# Side-chain changes at the interface between a nanobody and a RelE/ParE toxin

The target is a type II toxin-antitoxin system RelE/ParE family toxin from Burkholderiales, or possibly one domain of it.

Target sequence: MHTSGPHITTLKRLPRFERDYKSLSSKLQQAVAAAVADLMKHPIPNSRRLHSLRGHRNPKIFTIDVMSNHAYKISFEIDGETAILRRVATHKHIDDAP

Starting nanobody, numbered sequentially along the chain: EVQLQASGGGLVQAGGSLRLSCAASRSILSFYVLGWYRQAPGKQRELVASITSNGMIVYPDSVKGRFAISRDNAENTVYLQMNSLKPEDTAVYYCNTEDEDGNDFWGQGTQVTVSS

All structures and effects on binding described here are computed, and none is measured.

## CDR contacts with the toxin's strand and helices

The first step changes the nanobody from I to V at position 57 and from D to E at position 104. I57, in CDR2, only grazes the toxin's A33, while D104, in CDR3, forms a salt bridge with K12 on a toxin strand. The pair is predicted to be deleterious. The variant cannot be placed reliably on the target, and either change could be responsible.

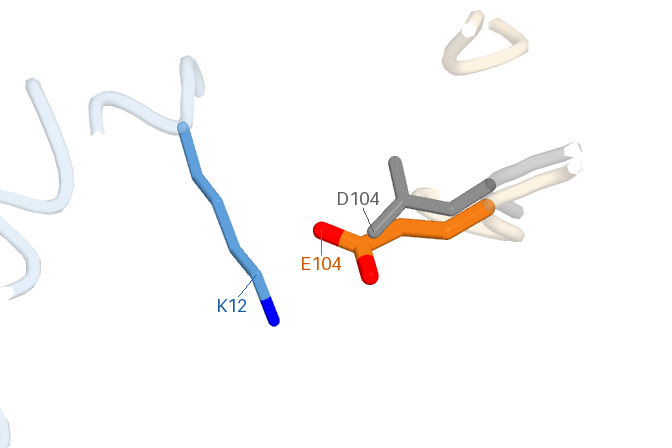
D to E at position 104 beside toxin K12, with the old side chain gray, the new one orange and target residues blue, as in all close-ups. Each close-up shows one of several predicted models, with close polar atoms joined by dashes; a bond that most other predictions lack is treated as absent in the text.

The next step changes Y to I at position 32 in CDR1, where the tyrosine rests against E18 on a toxin helix. This is predicted to be beneficial, and the variant replaces the starting design as the parent, the best design so far. I32 makes no stable target contact, and the nanobody's S50 loses its hydrogen bond to toxin R13. The contacts therefore do not explain the gain, although a smaller side chain may be easier to accommodate.

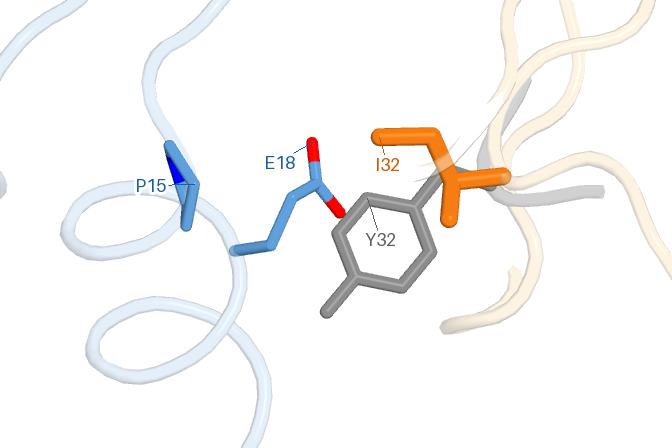
Y to I at position 32, with toxin P15 and E18.

In CDR2, M56 lies against the toxin's helical residues F17, Y21 and A33. Changing M to L at position 56 is predicted to be strongly deleterious in this parent. No dependable binding geometry emerges. Leucine is also hydrophobic, but its branched shape may be harder to fit with the surrounding residues as they stand.

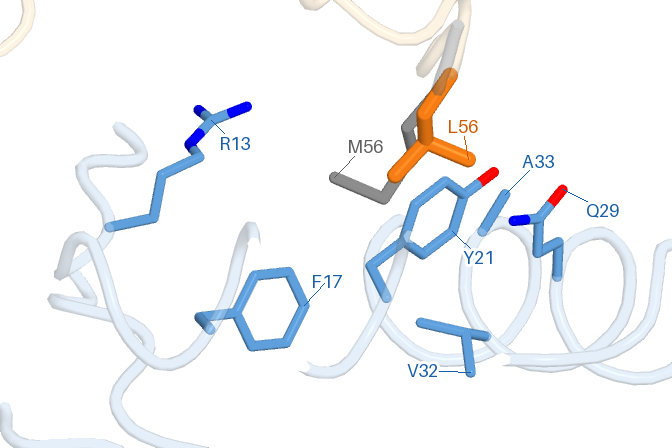
M to L at position 56, overlaid on the parent's pose, with toxin F17, Y21, A33 and their neighbours.

Both E98 and D104 in CDR3 form salt bridges with toxin K12. One step changes E to Y at position 98 and D to L at position 104, and the predicted effect is severely deleterious. The variant's placement is uncertain. Removing both carboxylates plausibly leaves the lysine without a charge partner, though the added bulk may also matter.

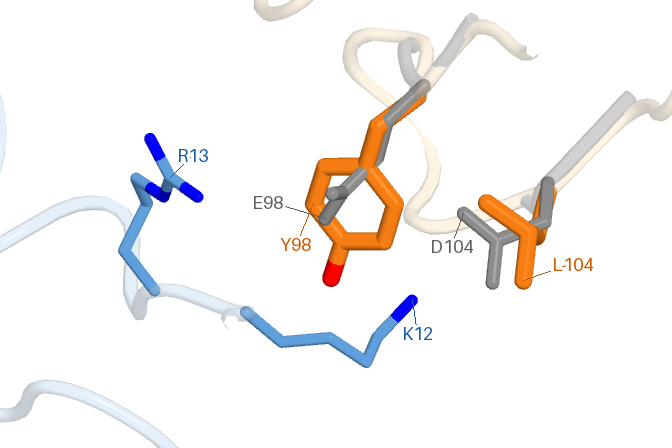
E to Y at position 98 and D to L at position 104, overlaid on the parent's pose, with toxin K12 and R13.

## CDR2 and its flanking loops

The following step changes S to K at position 53 and N to H at position 54. S53 has no consistent target contact, whereas N54 hydrogen-bonds to toxin E18, including its backbone, and leans on toxin Y21 and K22. Together the changes are predicted to be beneficial, and both pass into the parent. K53 likewise has no stable contact. H54 keeps a hydrogen bond to E18 and the packing with Y21 and K22, but not the bond to the E18 backbone. Its ring may cover this helical surface better, yet the gain cannot be assigned to either change.

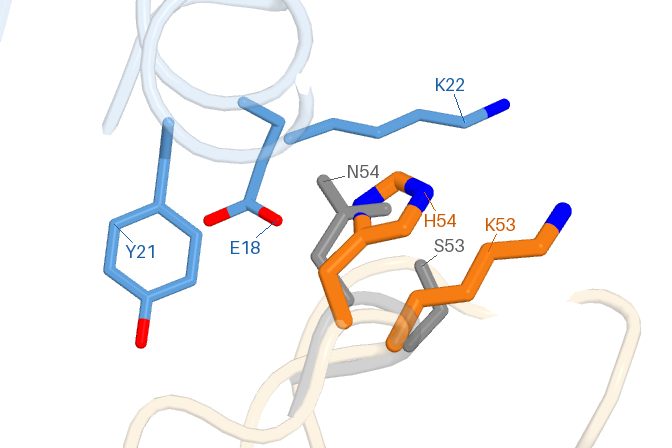
S to K at position 53 and N to H at position 54, with toxin E18, Y21 and K22.

With M56 still against toxin F17, Y21 and A33, the next change is M to K at position 56. It is predicted to be highly deleterious, and the complex has no trustworthy arrangement. Lysine resembles methionine in length and flexibility, but burying its charge among aromatic and aliphatic groups is probably costly.

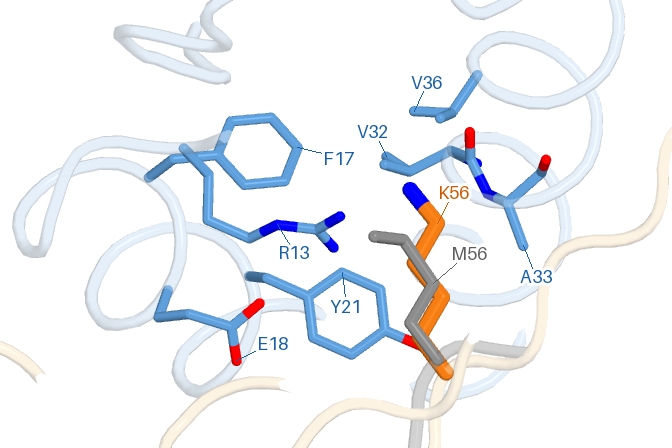
M to K at position 56, overlaid on the parent's pose, with toxin F17, Y21, A33 and nearby residues.

The adjacent nanobody residue, I57, makes only marginal contact with toxin A33. A change from I to M at position 57 is predicted to be deleterious. The methionine's contact is just as marginal, so the interface offers no explanation. Isoleucine may instead help support the shape of CDR2.

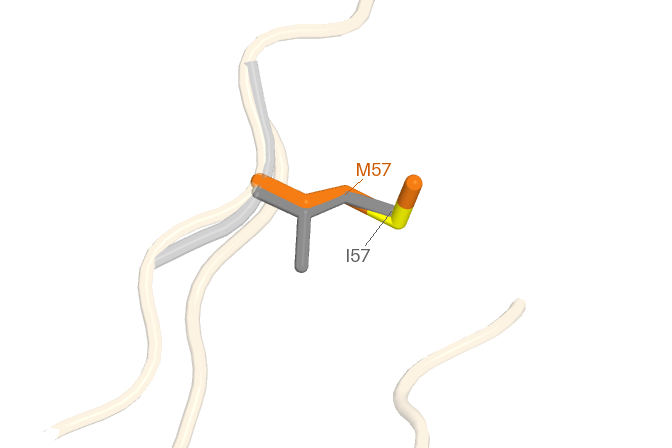
I to M at position 57, with no toxin residue close enough to be drawn.

Another step combines Y to D at position 59 with G to T at position 102. Y59, in CDR2, brushes toxin A37 and M40, and G102, in CDR3, makes a backbone hydrogen bond to toxin K12. The combination is predicted to be strongly deleterious, although the new residues keep those same contacts. A charge near nonpolar residues, the loss of an aromatic ring or the loss of glycine's backbone freedom could each contribute.

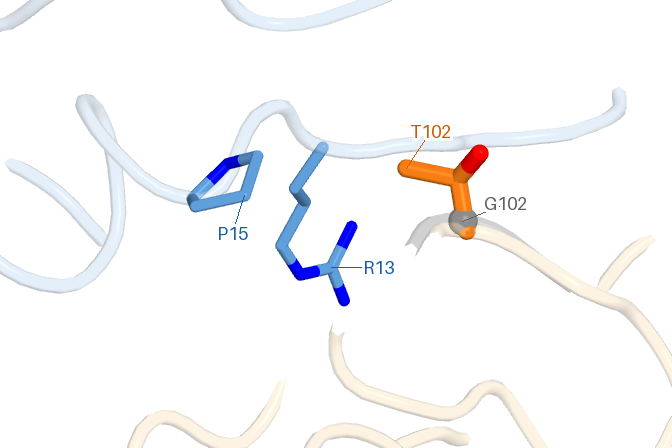
G to T at position 102, with toxin R13 and P15.

In the present parent, I32 touches toxin E18, and M56 retains its contacts with toxin F17, Y21 and A33. Changing I to R at position 32 and M to T at position 56 is predicted to be markedly deleterious. The variant finds no convincing placement. Threonine may be too short and polar for the methionine's site, but its effect cannot be separated from that of the arginine.

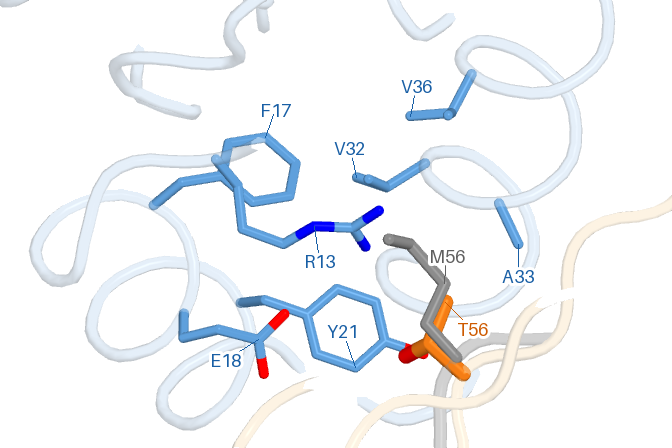
M to T at position 56, overlaid on the parent's pose, with toxin F17, Y21, A33 and surrounding residues.

## Around toxin K12, R13 and E18

T52, in CDR2, sits against toxin E18. The change from T to Y at position 52 is predicted to be severely deleterious. No reliable complex is obtained, which suggests that a large ring does not fit where the small threonine does.

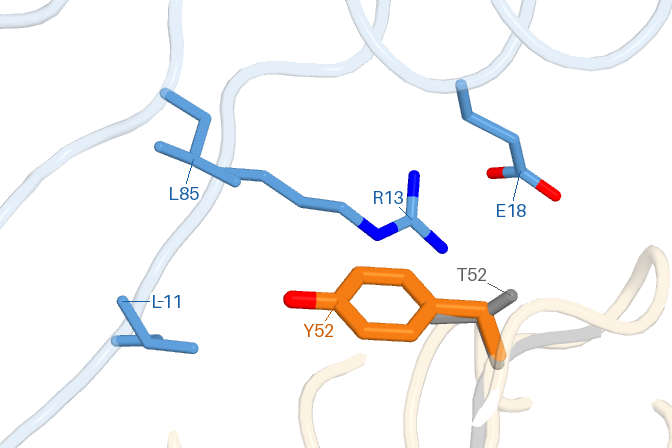
T to Y at position 52, with toxin L11, R13, E18 and L85.

The next step changes only D to V at position 104, the nanobody aspartate that pairs with toxin K12. The prediction is deleterious. V104 has no lasting target contact, and framework residue E46 loses its contact with toxin T9. The nanobody's S50 gains a hydrogen bond to toxin R13, and M56 also reaches that arginine, but these additions apparently do not make up for the lost salt bridge.

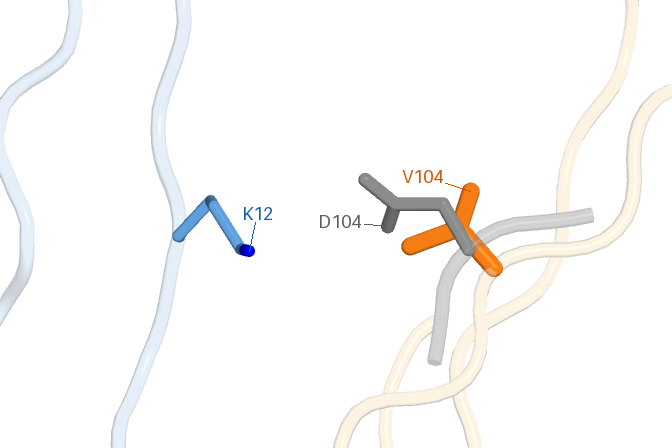
D to V at position 104, with toxin K12.

Returning to the threonine beside toxin E18, a step changes T to I at position 52. This is predicted to be strongly deleterious, again leaving the nanobody's placement unresolved. Isoleucine keeps threonine's branching but is larger and lacks the hydroxyl. Together with the tyrosine result, this suggests a need for a small side chain, perhaps a polar one.

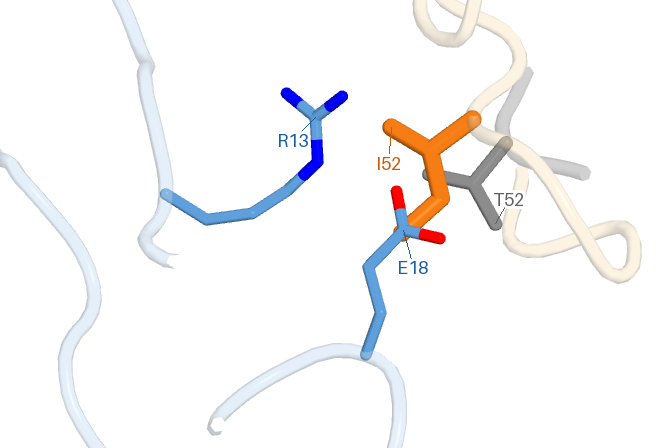
T to I at position 52, with toxin R13 and E18.

In CDR1, V33 lies against R13 on the toxin strand. Changing V to S at position 33 is predicted to be strongly beneficial, and the variant becomes the parent. S33 keeps the contact with R13, the nanobody's I32 now also reaches toxin R13 and P15, and H54 gains a backbone hydrogen bond to toxin E18. A smaller, more polar residue beside the arginine probably lets CDR1 settle closer to the target.

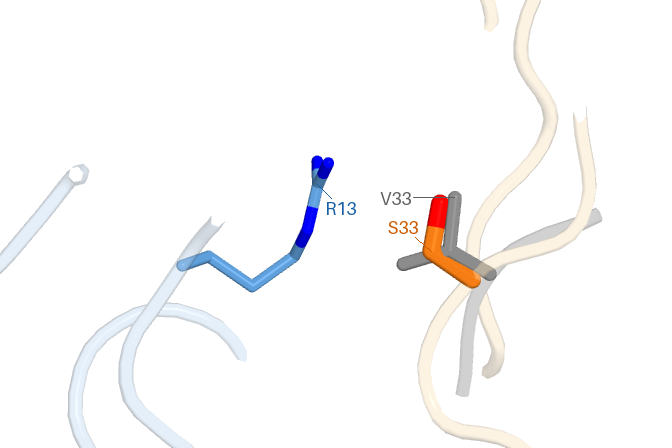
V to S at position 33, with toxin R13.

## The helical face of the toxin

In this parent, M56 contacts toxin V36 as well as F17, Y21 and A33. The change from M to L at position 56 is repeated, and here it is predicted to be neutral, so methionine stays. L56 keeps the contacts with F17, Y21 and A33 but not V36. The contrast with the earlier leucine variant suggests that tolerance depends on the intervening changes at nanobody positions 33, 53 and 54, though which of them matters is unknown.

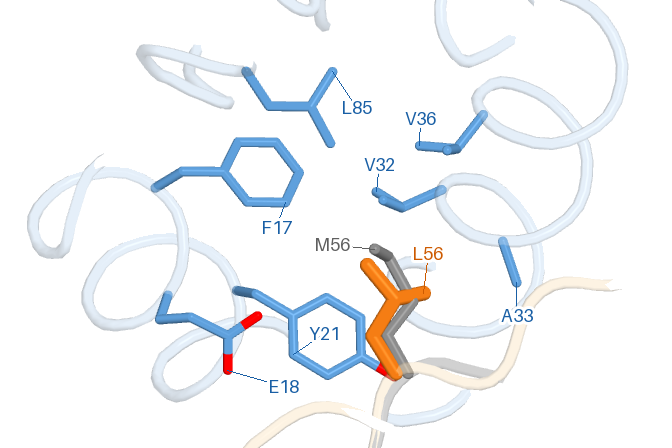
M to L at position 56, with toxin F17, Y21, A33, V36 and their neighbours.

A further step changes I to L at position 32 and E to D at position 100. I32 rests on toxin R13, P15 and E18, while E100, in CDR3, only skims toxin P15. The pair is predicted to be neutral and is not carried forward. L32 preserves the isoleucine's contacts and D100 sits more firmly against P15, but the nanobody's E98 loses its salt bridge with toxin K12. The gain and loss may offset each other.

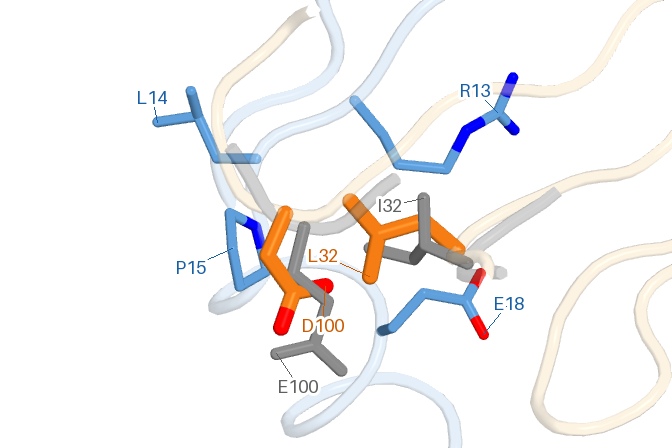
I to L at position 32 and E to D at position 100, with toxin R13, L14, P15 and E18.

H54 lies along toxin E18, Y21 and K22 and has a backbone hydrogen bond with E18. For H to F at position 54, the predicted effect is neutral, and the parent is retained. F54 reproduces these contacts, although the nanobody's T52 loses touch with toxin R13. In this parent, a flat ring seems sufficient without histidine's polar nitrogens.

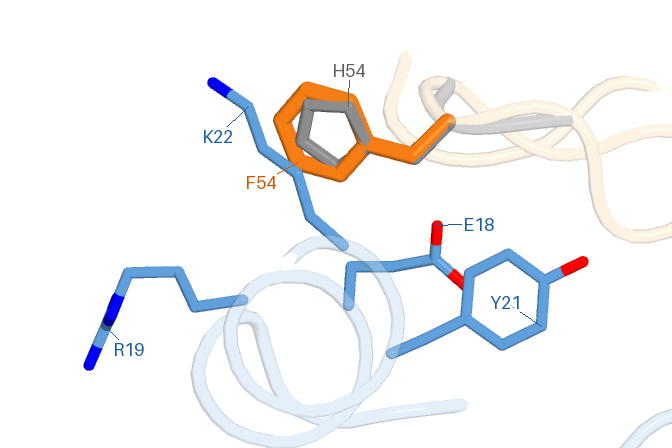
H to F at position 54, with toxin E18, R19, Y21 and K22.

Changing M to Y at position 56 alters the side chain seated among toxin F17, Y21, A33 and V36. It is predicted to be highly deleterious. The variant has no well-defined pose, probably because a rigid ring with a hydroxyl is too bulky for a site that accepts methionine or, in this parent, leucine.

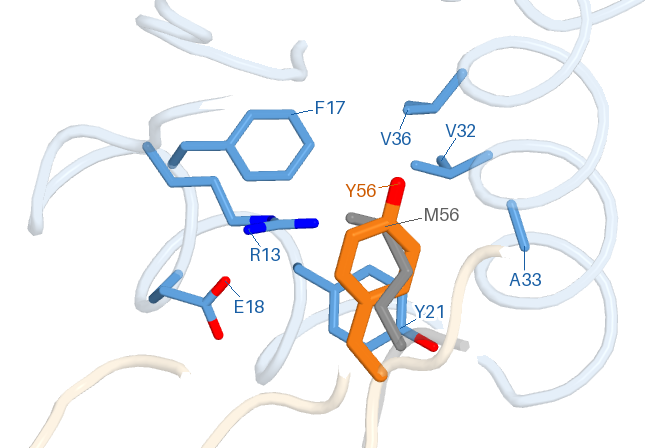
M to Y at position 56, overlaid on the parent's pose, with toxin F17, Y21, A33, V36 and nearby residues.

## The interface as a whole

The best design carries Y to I at position 32, V to S at position 33, S to K at position 53 and N to H at position 54. It is predicted to be a large improvement on the start, with a confidently modelled interface.

Final sequence: EVQLQASGGGLVQAGGSLRLSCAASRSILSFISLGWYRQAPGKQRELVASITKHGMIVYPDSVKGRFAISRDNAENTVYLQMNSLKPEDTAVYYCNTEDEDGNDFWGQGTQVTVSS

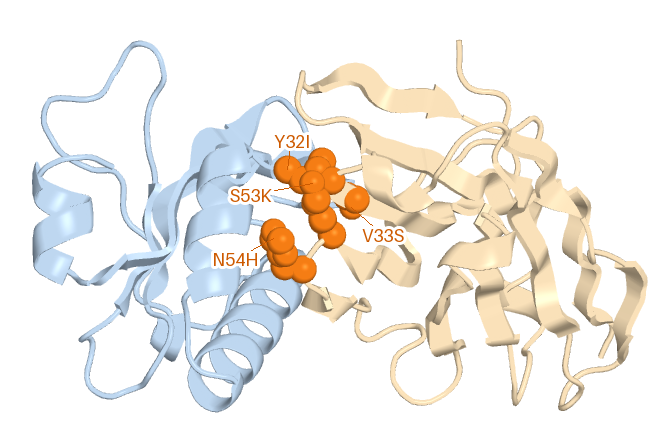
The final complex, with the toxin pale blue, the nanobody pale orange and side chains that differ from the start as orange spheres.

Against the toxin's helices, the predictions favor a nonpolar, non-aromatic side chain at nanobody position 56, with methionine the most dependable. Histidine or phenylalanine suits position 54, and the small threonine at position 52 hydrogen-bonds to toxin E18. Around toxin R13 and P15, they favor serine at nanobody position 33 and an aliphatic residue at position 32. Toxin K12 is met by the acidic E98 and D104 of CDR3 and by a backbone hydrogen bond from G102, with direct support for keeping D104.

The rest of the modelled interface is never varied. Nanobody Y37, E46 and L47 meet toxin T9 to L11, with L47 pairing backbone to backbone with T9. Nanobody V58 and P60 cover toxin V36, A37 and M40, and D61 forms a salt bridge with toxin K41.

The predictions argue against enlarging nanobody position 52, placing a charge or an aromatic ring at position 56, or removing CDR3's acidic partners for toxin K12. They also favor leaving I57, and Y59 together with G102, in place, even though the listed contacts do not explain their importance.